Antibody Variants Against a Vibrio STAS Domain-Containing Protein

The target was a STAS domain-containing protein from Vibrio: MRESIAISQLKHALVASIQADLSAGILADFCHELLSQLAENYIHGVLIDMAGVKTLDRQDIEALIQISLHVQVMGRQCIFVGFRPGIVMGLMNLGVDTSALCCAADLEQGLVLLRESQERRDG

The starting binder was an antibody Fv: VH: QVQLVQSGAEVKKPGASVKVSCKASGYTFTKYYINWMRQAPGQGLEWMGWIEAGDGWTKYADKFQGRVTFTLDTSISTAYMELSRLRSDDTAVYYCARDLFDEDDFDYWGQGTLVTVSS VL: DVVMTQSPLSLPVTLGQPASISCRSSQSVSPSISSDFLHWYLQKPGQSPQLLIYKLSKRASGVPDRFSGSGSGTDFTLKISRVEAEDVGVYYCMQAFDEPRTFGQGTKLEIK

The site comprised the target's strand residues from Ile7 to Ser17 with the intervening Lys11–His12 loop, nearby Gln19, Tyr42 and Asp49, and a helical face from Leu107 to Arg115. The heavy chain initially gathered around Lys11, His12 and Arg115, while the light chain met the strands, Leu107 and Glu108. Residues were numbered sequentially along each chain. All structures and outcomes were computational predictions, untested by experiment.

The first design combined light-chain Ser32→Trp and Glu99→Ser, and binding was predicted to be poorer. Ser32, in CDR-L1, had hydrogen-bonded to target Asp49, whereas Glu99, in CDR-L3, had only grazed target Gln9 and Lys11. The variant could not be placed reliably. A bulky indole may have been unsuited to a small polar contact, although neither substitution was tested alone.

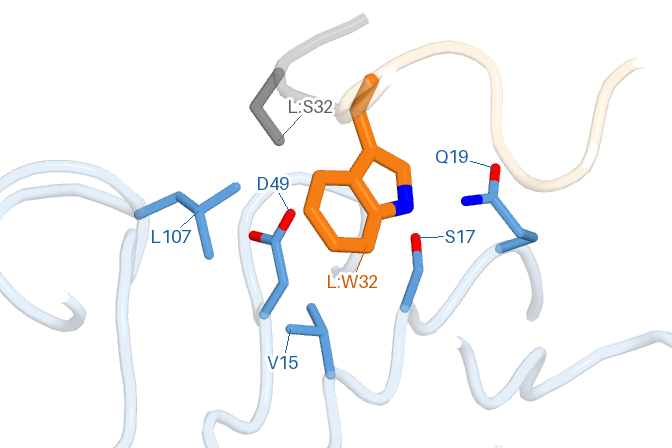
Light-chain Ser32→Trp near target Asp49 and Leu107, with the old side chain in gray, the new in orange and target residues in blue. Dashes in these pictures mark polar contacts in a single prediction; the text follows the consensus of the predictions, so the two can differ.

Once light-chain Ser30→Tyr was introduced, the antibody became a weaker binder in the prediction. This CDR-L1 serine had lain just within reach of target Ser17, Gln19 and Asp49. There may have been too little room for a ring, but no dependable structure emerged to confirm this.

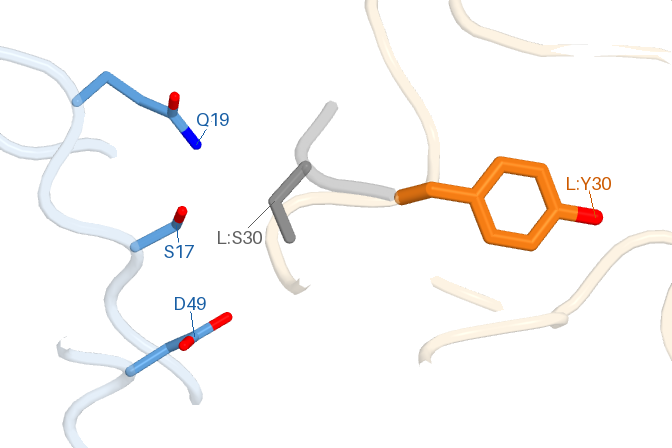
Light-chain Ser30→Tyr beside target Ser17, Gln19 and Asp49.

Heavy-chain Lys31→Gly and Asp99→Arg, applied to the starting design, yielded a looser predicted binder. Lys31, in CDR-H1, had made no consistent contact, but Asp99, in CDR-H3, had formed a salt bridge with target Lys11. The new arrangement was uncertain; replacing the lysine's acidic partner with another positive charge was the likelier cause.

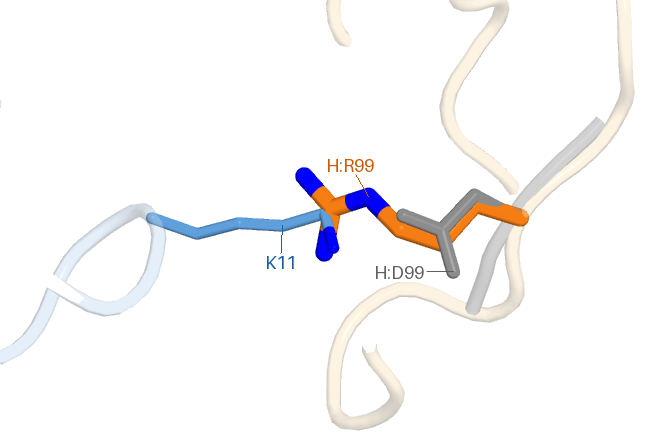
Heavy-chain Asp99→Arg beside target Lys11, superimposed on the earlier design's pose.

As a result of heavy-chain Trp57→Ser, computed affinity was essentially neither gained nor lost. The CDR-H2 tryptophan had rested against target His12 and Tyr42, and the serine instead hydrogen-bonded to His12. A polar contact apparently compensated for the lost aromatic surface, and the starting design remained the running best.

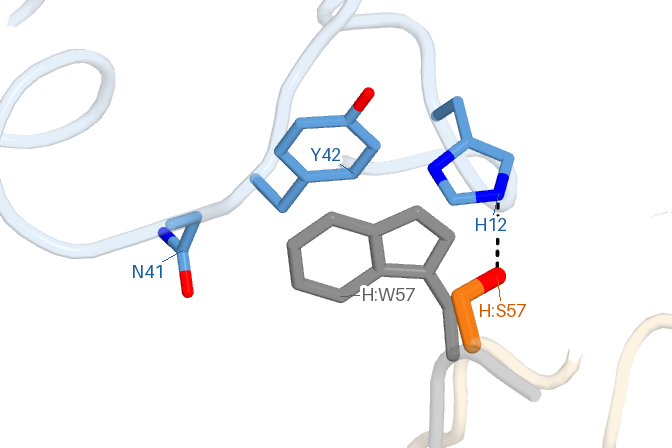
Heavy-chain Trp57→Ser with target His12, Asn41 and Tyr42.

With heavy-chain Trp50→Gln, Phe101→Trp and Asp102→Ala, the next design was expected to bind less well than the running best. Trp50, in CDR-H2, had lain against target Lys11 and Tyr42. In CDR-H3, Phe101 had spanned the target's loop and helix, and Asp102 had paired with target Arg115. Aromatic packing and a salt bridge were thus altered together, and without a reliable structure the cause remained open.

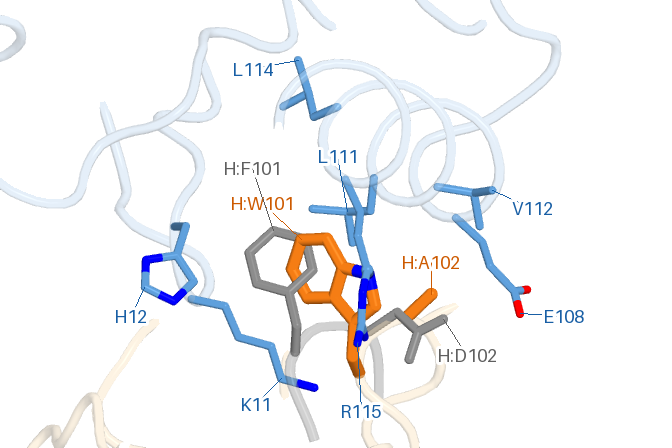
Heavy-chain Phe101→Trp and Asp102→Ala near target Lys11, His12, Leu111 and Arg115.

Light-chain Ile33→Leu was predicted to stabilize binding. The CDR-L1 isoleucine had packed against target Val15, whereas leucine brushed Ser8, Val15, Ser17 and Leu107. These light contacts hardly explained the gain. Elsewhere, however, heavy-chain Leu100 acquired a backbone hydrogen bond to target Lys11 and heavy-chain Phe101 reached target Leu114, suggesting that the altered branching let the antibody settle differently. This design became the running best.

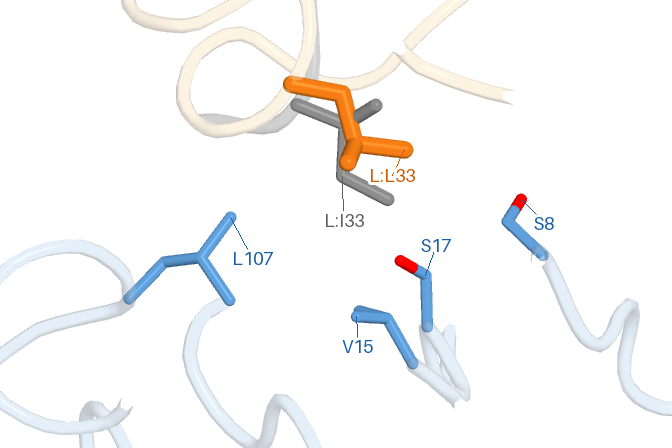
Light-chain Ile33→Leu among target Ser8, Val15, Ser17 and Leu107.

When heavy-chain Asp104→Glu was made with light-chain Ser32→Ile and Asp98→Leu, predicted binding was far poorer. Asp104, in CDR-H3, had formed a salt bridge with target Lys11, and Ser32 had rested on target Leu107. Asp98, in CDR-L3, had contacted target Ser8 and hydrogen-bonded to the Gln9 backbone. A leucine side chain could not supply that bond, and the longer acid may have fitted poorly, but the complex was too uncertain to tell.

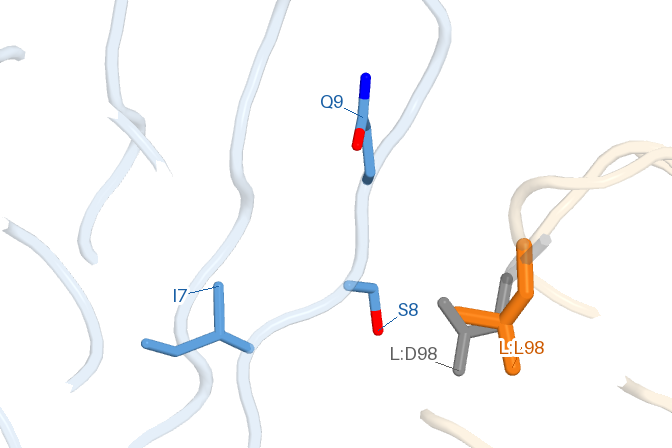
Light-chain Asp98→Leu alongside target Ile7, Ser8 and Gln9.

Once heavy-chain Asp104→Lys was introduced alone, the antibody became a much weaker predicted binder, with no well-defined placement. The substitution reversed the charge of a salt-bridge partner of target Lys11, probably turning attraction into repulsion.

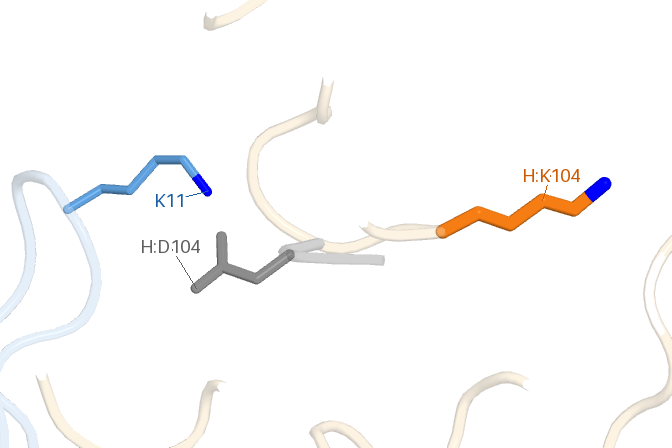
Heavy-chain Asp104→Lys beside target Lys11, superimposed on the earlier design's pose.

Heavy-chain Trp57→Ser and light-chain Arg101→Tyr, applied together, yielded a tighter modelled binder. Ser57 again traded packing for a hydrogen bond to target His12. In CDR-L3, Arg101 had held a positive charge near target Lys11, whereas the neutral tyrosine hydrogen-bonded to it. Because the serine had earlier made little difference, relief of this repulsion was the more plausible explanation. In the heavy chain, Glu52 gained a salt bridge to target Arg115 and Lys59 a hydrogen bond to target Gln9, while Leu100 lost its bond to Lys11 and Phe101 left His12. Both substitutions were carried forward.

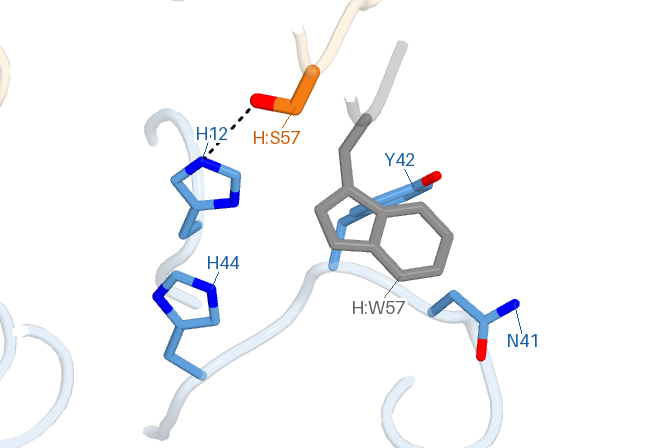
Heavy-chain Trp57→Ser near target His12, Asn41, Tyr42 and His44.

As a result of light-chain Asp98→Ser, predicted affinity was lost. Aspartate had lain against target Ser8 and hydrogen-bonded to the backbone of Gln9, but serine only skimmed Ser8, Gln9 and Leu10. Although still polar, it was probably too short to hold the strand.

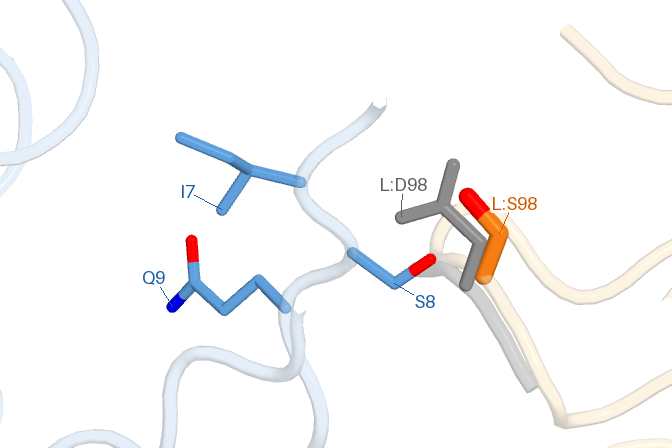
Light-chain Asp98→Ser alongside target Ile7, Ser8 and Gln9.

Heavy-chain Phe101→Ile gave a design expected to bind more poorly than the running best. The ring had covered Leu111, Val112 and Arg115 on the target helix, and isoleucine retained only Arg115, whose salt bridge shifted from heavy-chain Glu52 to Asp102. Hydrophobicity alone seemed insufficient without the reach and flat face of phenylalanine.

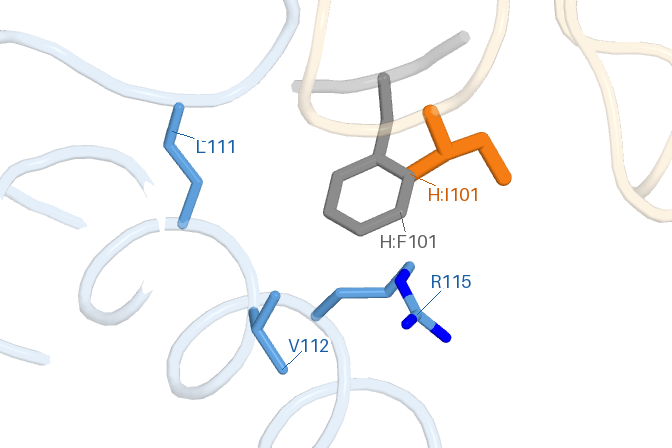
Heavy-chain Phe101→Ile facing target Leu111, Val112 and Arg115.

The combination of heavy-chain Asp99→Trp and Phe101→Glu with light-chain Phe37→Ile was computed to be strongly destabilizing for binding. It removed a salt bridge to target Lys11, put a charge where a ring had covered the helix, and shrank the CDR-L1 residue that had contacted target Leu10 and Leu107. Any of these could have contributed, and no trustworthy complex was obtained.

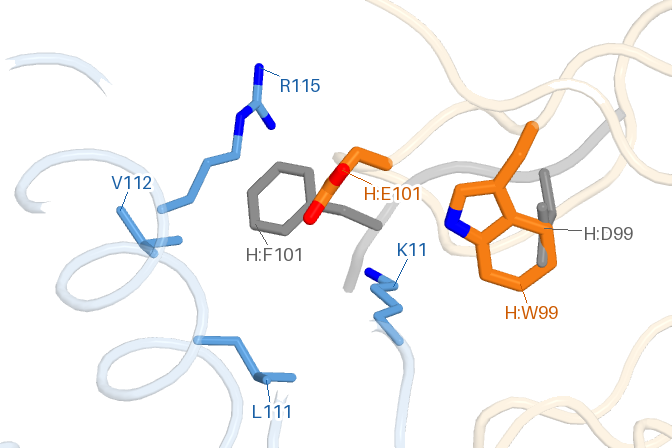
Heavy-chain Phe101→Glu and Asp99→Trp with target Lys11, Leu111, Val112 and Arg115.

When heavy-chain Ser57→Asp and Asp104→Ser were made with light-chain Asp36→Leu, predicted binding was far better. Asp57 lay against target His12 and Tyr42 in place of the serine's hydrogen bond, and Ser104 held target Lys11 by a hydrogen bond instead of a salt bridge. In CDR-L1, Asp36 had scarcely reached target Leu107 and Glu108, whereas leucine packed against both, plausibly adding nonpolar contact while removing an acid from beside another acid.

Heavy-chain Leu100 also regained its backbone bond, and Phe101 moved off target Leu111 onto Lys11 and His12, while the recently acquired bonds of heavy-chain Glu52 and Lys59 disappeared. No single substitution could be credited, and all three entered the running best.

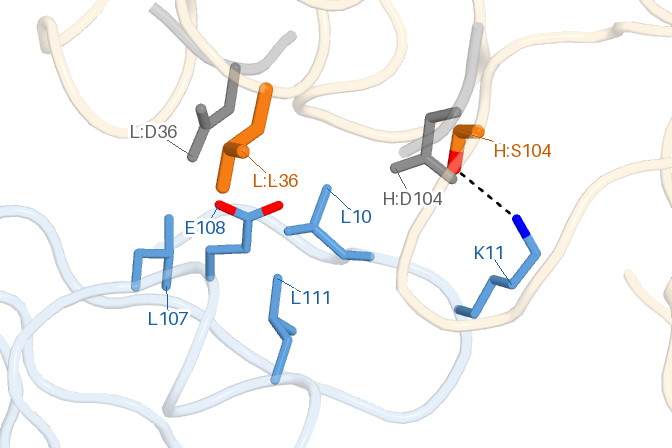
Light-chain Asp36→Leu and heavy-chain Asp104→Ser with target Lys11, Leu107 and Glu108.

Once heavy-chain Phe101→Tyr and light-chain Ser30→Leu were introduced, modelled binding weakened. Phenylalanine had contacted target Lys11, His12, Ala13, Leu114 and Arg115, but tyrosine kept only His12 and Arg115. Leu30 added target Ser17 to the existing Gln19 contact. Target Lys11 gained a backbone bond from heavy-chain Glu103 but lost its bond to light-chain Tyr101, and heavy-chain Asp57 left target Tyr42. The added hydroxyl may have displaced the ring, although its effect was not isolated.

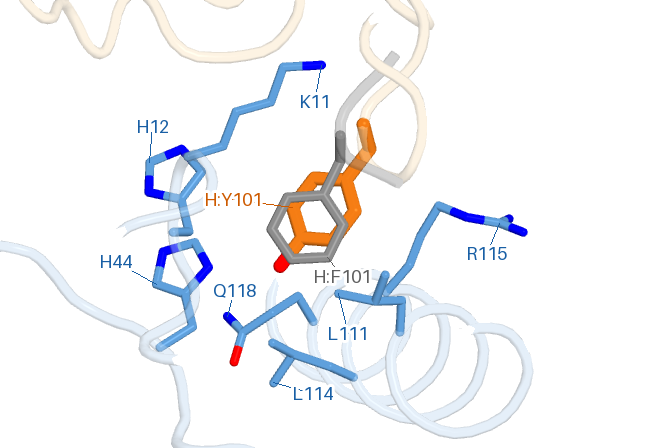
Heavy-chain Phe101→Tyr among target Lys11, His12, Leu114 and Arg115.

Heavy-chain Leu100→Tyr and Phe101→Tyr, applied with light-chain Ser30→Gly, yielded a much looser predicted binder. Tyr100 merely grazed target Arg115, and the backbone bond to target Lys11 passed to the adjacent Tyr101, which packed only against Arg115. Gly30 kept little contact with target Gln19, and light-chain Asp98 and Glu99 lost their hydrogen bonds to the target's Gln9 backbone. The disturbance therefore appeared to spread beyond the substituted loops.

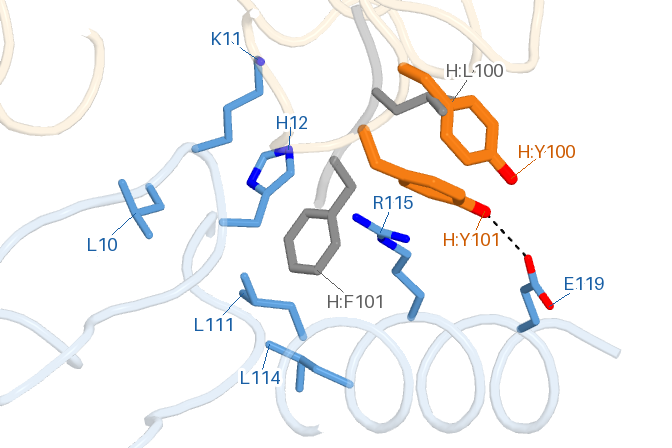
Heavy-chain Leu100→Tyr and Phe101→Tyr near target Lys11, His12, Leu111 and Arg115.

As a result of heavy-chain Tyr33→Trp and light-chain Leu33→His, computed affinity fell sharply. The CDR-H1 tryptophan lay against target Lys11 as tyrosine had, while histidine contacted target Val15 instead of Leu107. Heavy-chain Glu52 also came close to the like-charged target Asp122. That repulsion and a polar ring on a hydrophobic patch may have contributed, but the contacts did not fully explain so large a loss.

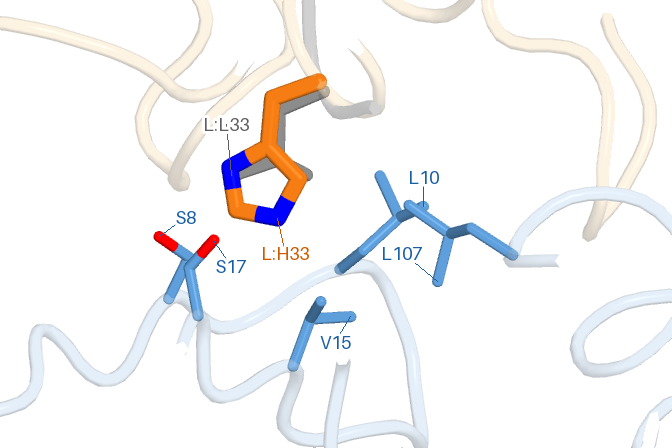
Light-chain Leu33→His among target Leu10, Val15 and Leu107.

The best design overall carried heavy-chain Trp57→Asp and Asp104→Ser with light-chain Ile33→Leu, Asp36→Leu and Arg101→Tyr. It was predicted to bind far better than the start, and its interface was modelled with moderate confidence.

Its sequence was: VH: QVQLVQSGAEVKKPGASVKVSCKASGYTFTKYYINWMRQAPGQGLEWMGWIEAGDGDTKYADKFQGRVTFTLDTSISTAYMELSRLRSDDTAVYYCARDLFDESDFDYWGQGTLVTVSS VL: DVVMTQSPLSLPVTLGQPASISCRSSQSVSPSLSSLFLHWYLQKPGQSPQLLIYKLSKRASGVPDRFSGSGSGTDFTLKISRVEAEDVGVYYCMQAFDEPYTFGQGTKLEIK

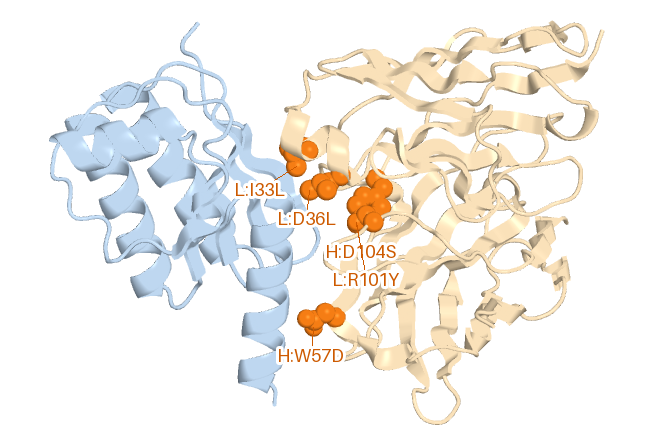
The final complex, with the target in pale blue, the antibody in pale orange and side chains differing from the start as orange spheres.

Taken together, the predictions favored a binder that surrounded target Lys11 with an acid at heavy-chain 99, aromatic rings at heavy-chain 33 and 50, and neutral hydrogen-bonding groups at heavy-chain 104 and light-chain 101. Heavy-chain Phe101 bridged the target's loop and helix, and light-chain Asp98 held the Gln9 backbone. Leucines at light-chain 33 and 36, with Phe37, covered the hydrophobic surface around target Leu107, flanked by salt bridges from light-chain Lys55 to target Glu108 and heavy-chain Asp102 to target Arg115. Heavy-chain 57 tolerated quite different side chains.

The predictions disfavored positive charge near target Lys11, a shorter side chain at light-chain 98 and loss of the ring at heavy-chain 101. Designs that enlarged that ring or the serines at light-chain 30 and 32 also fared worse, although among these substitutions only Ser30→Tyr was examined alone.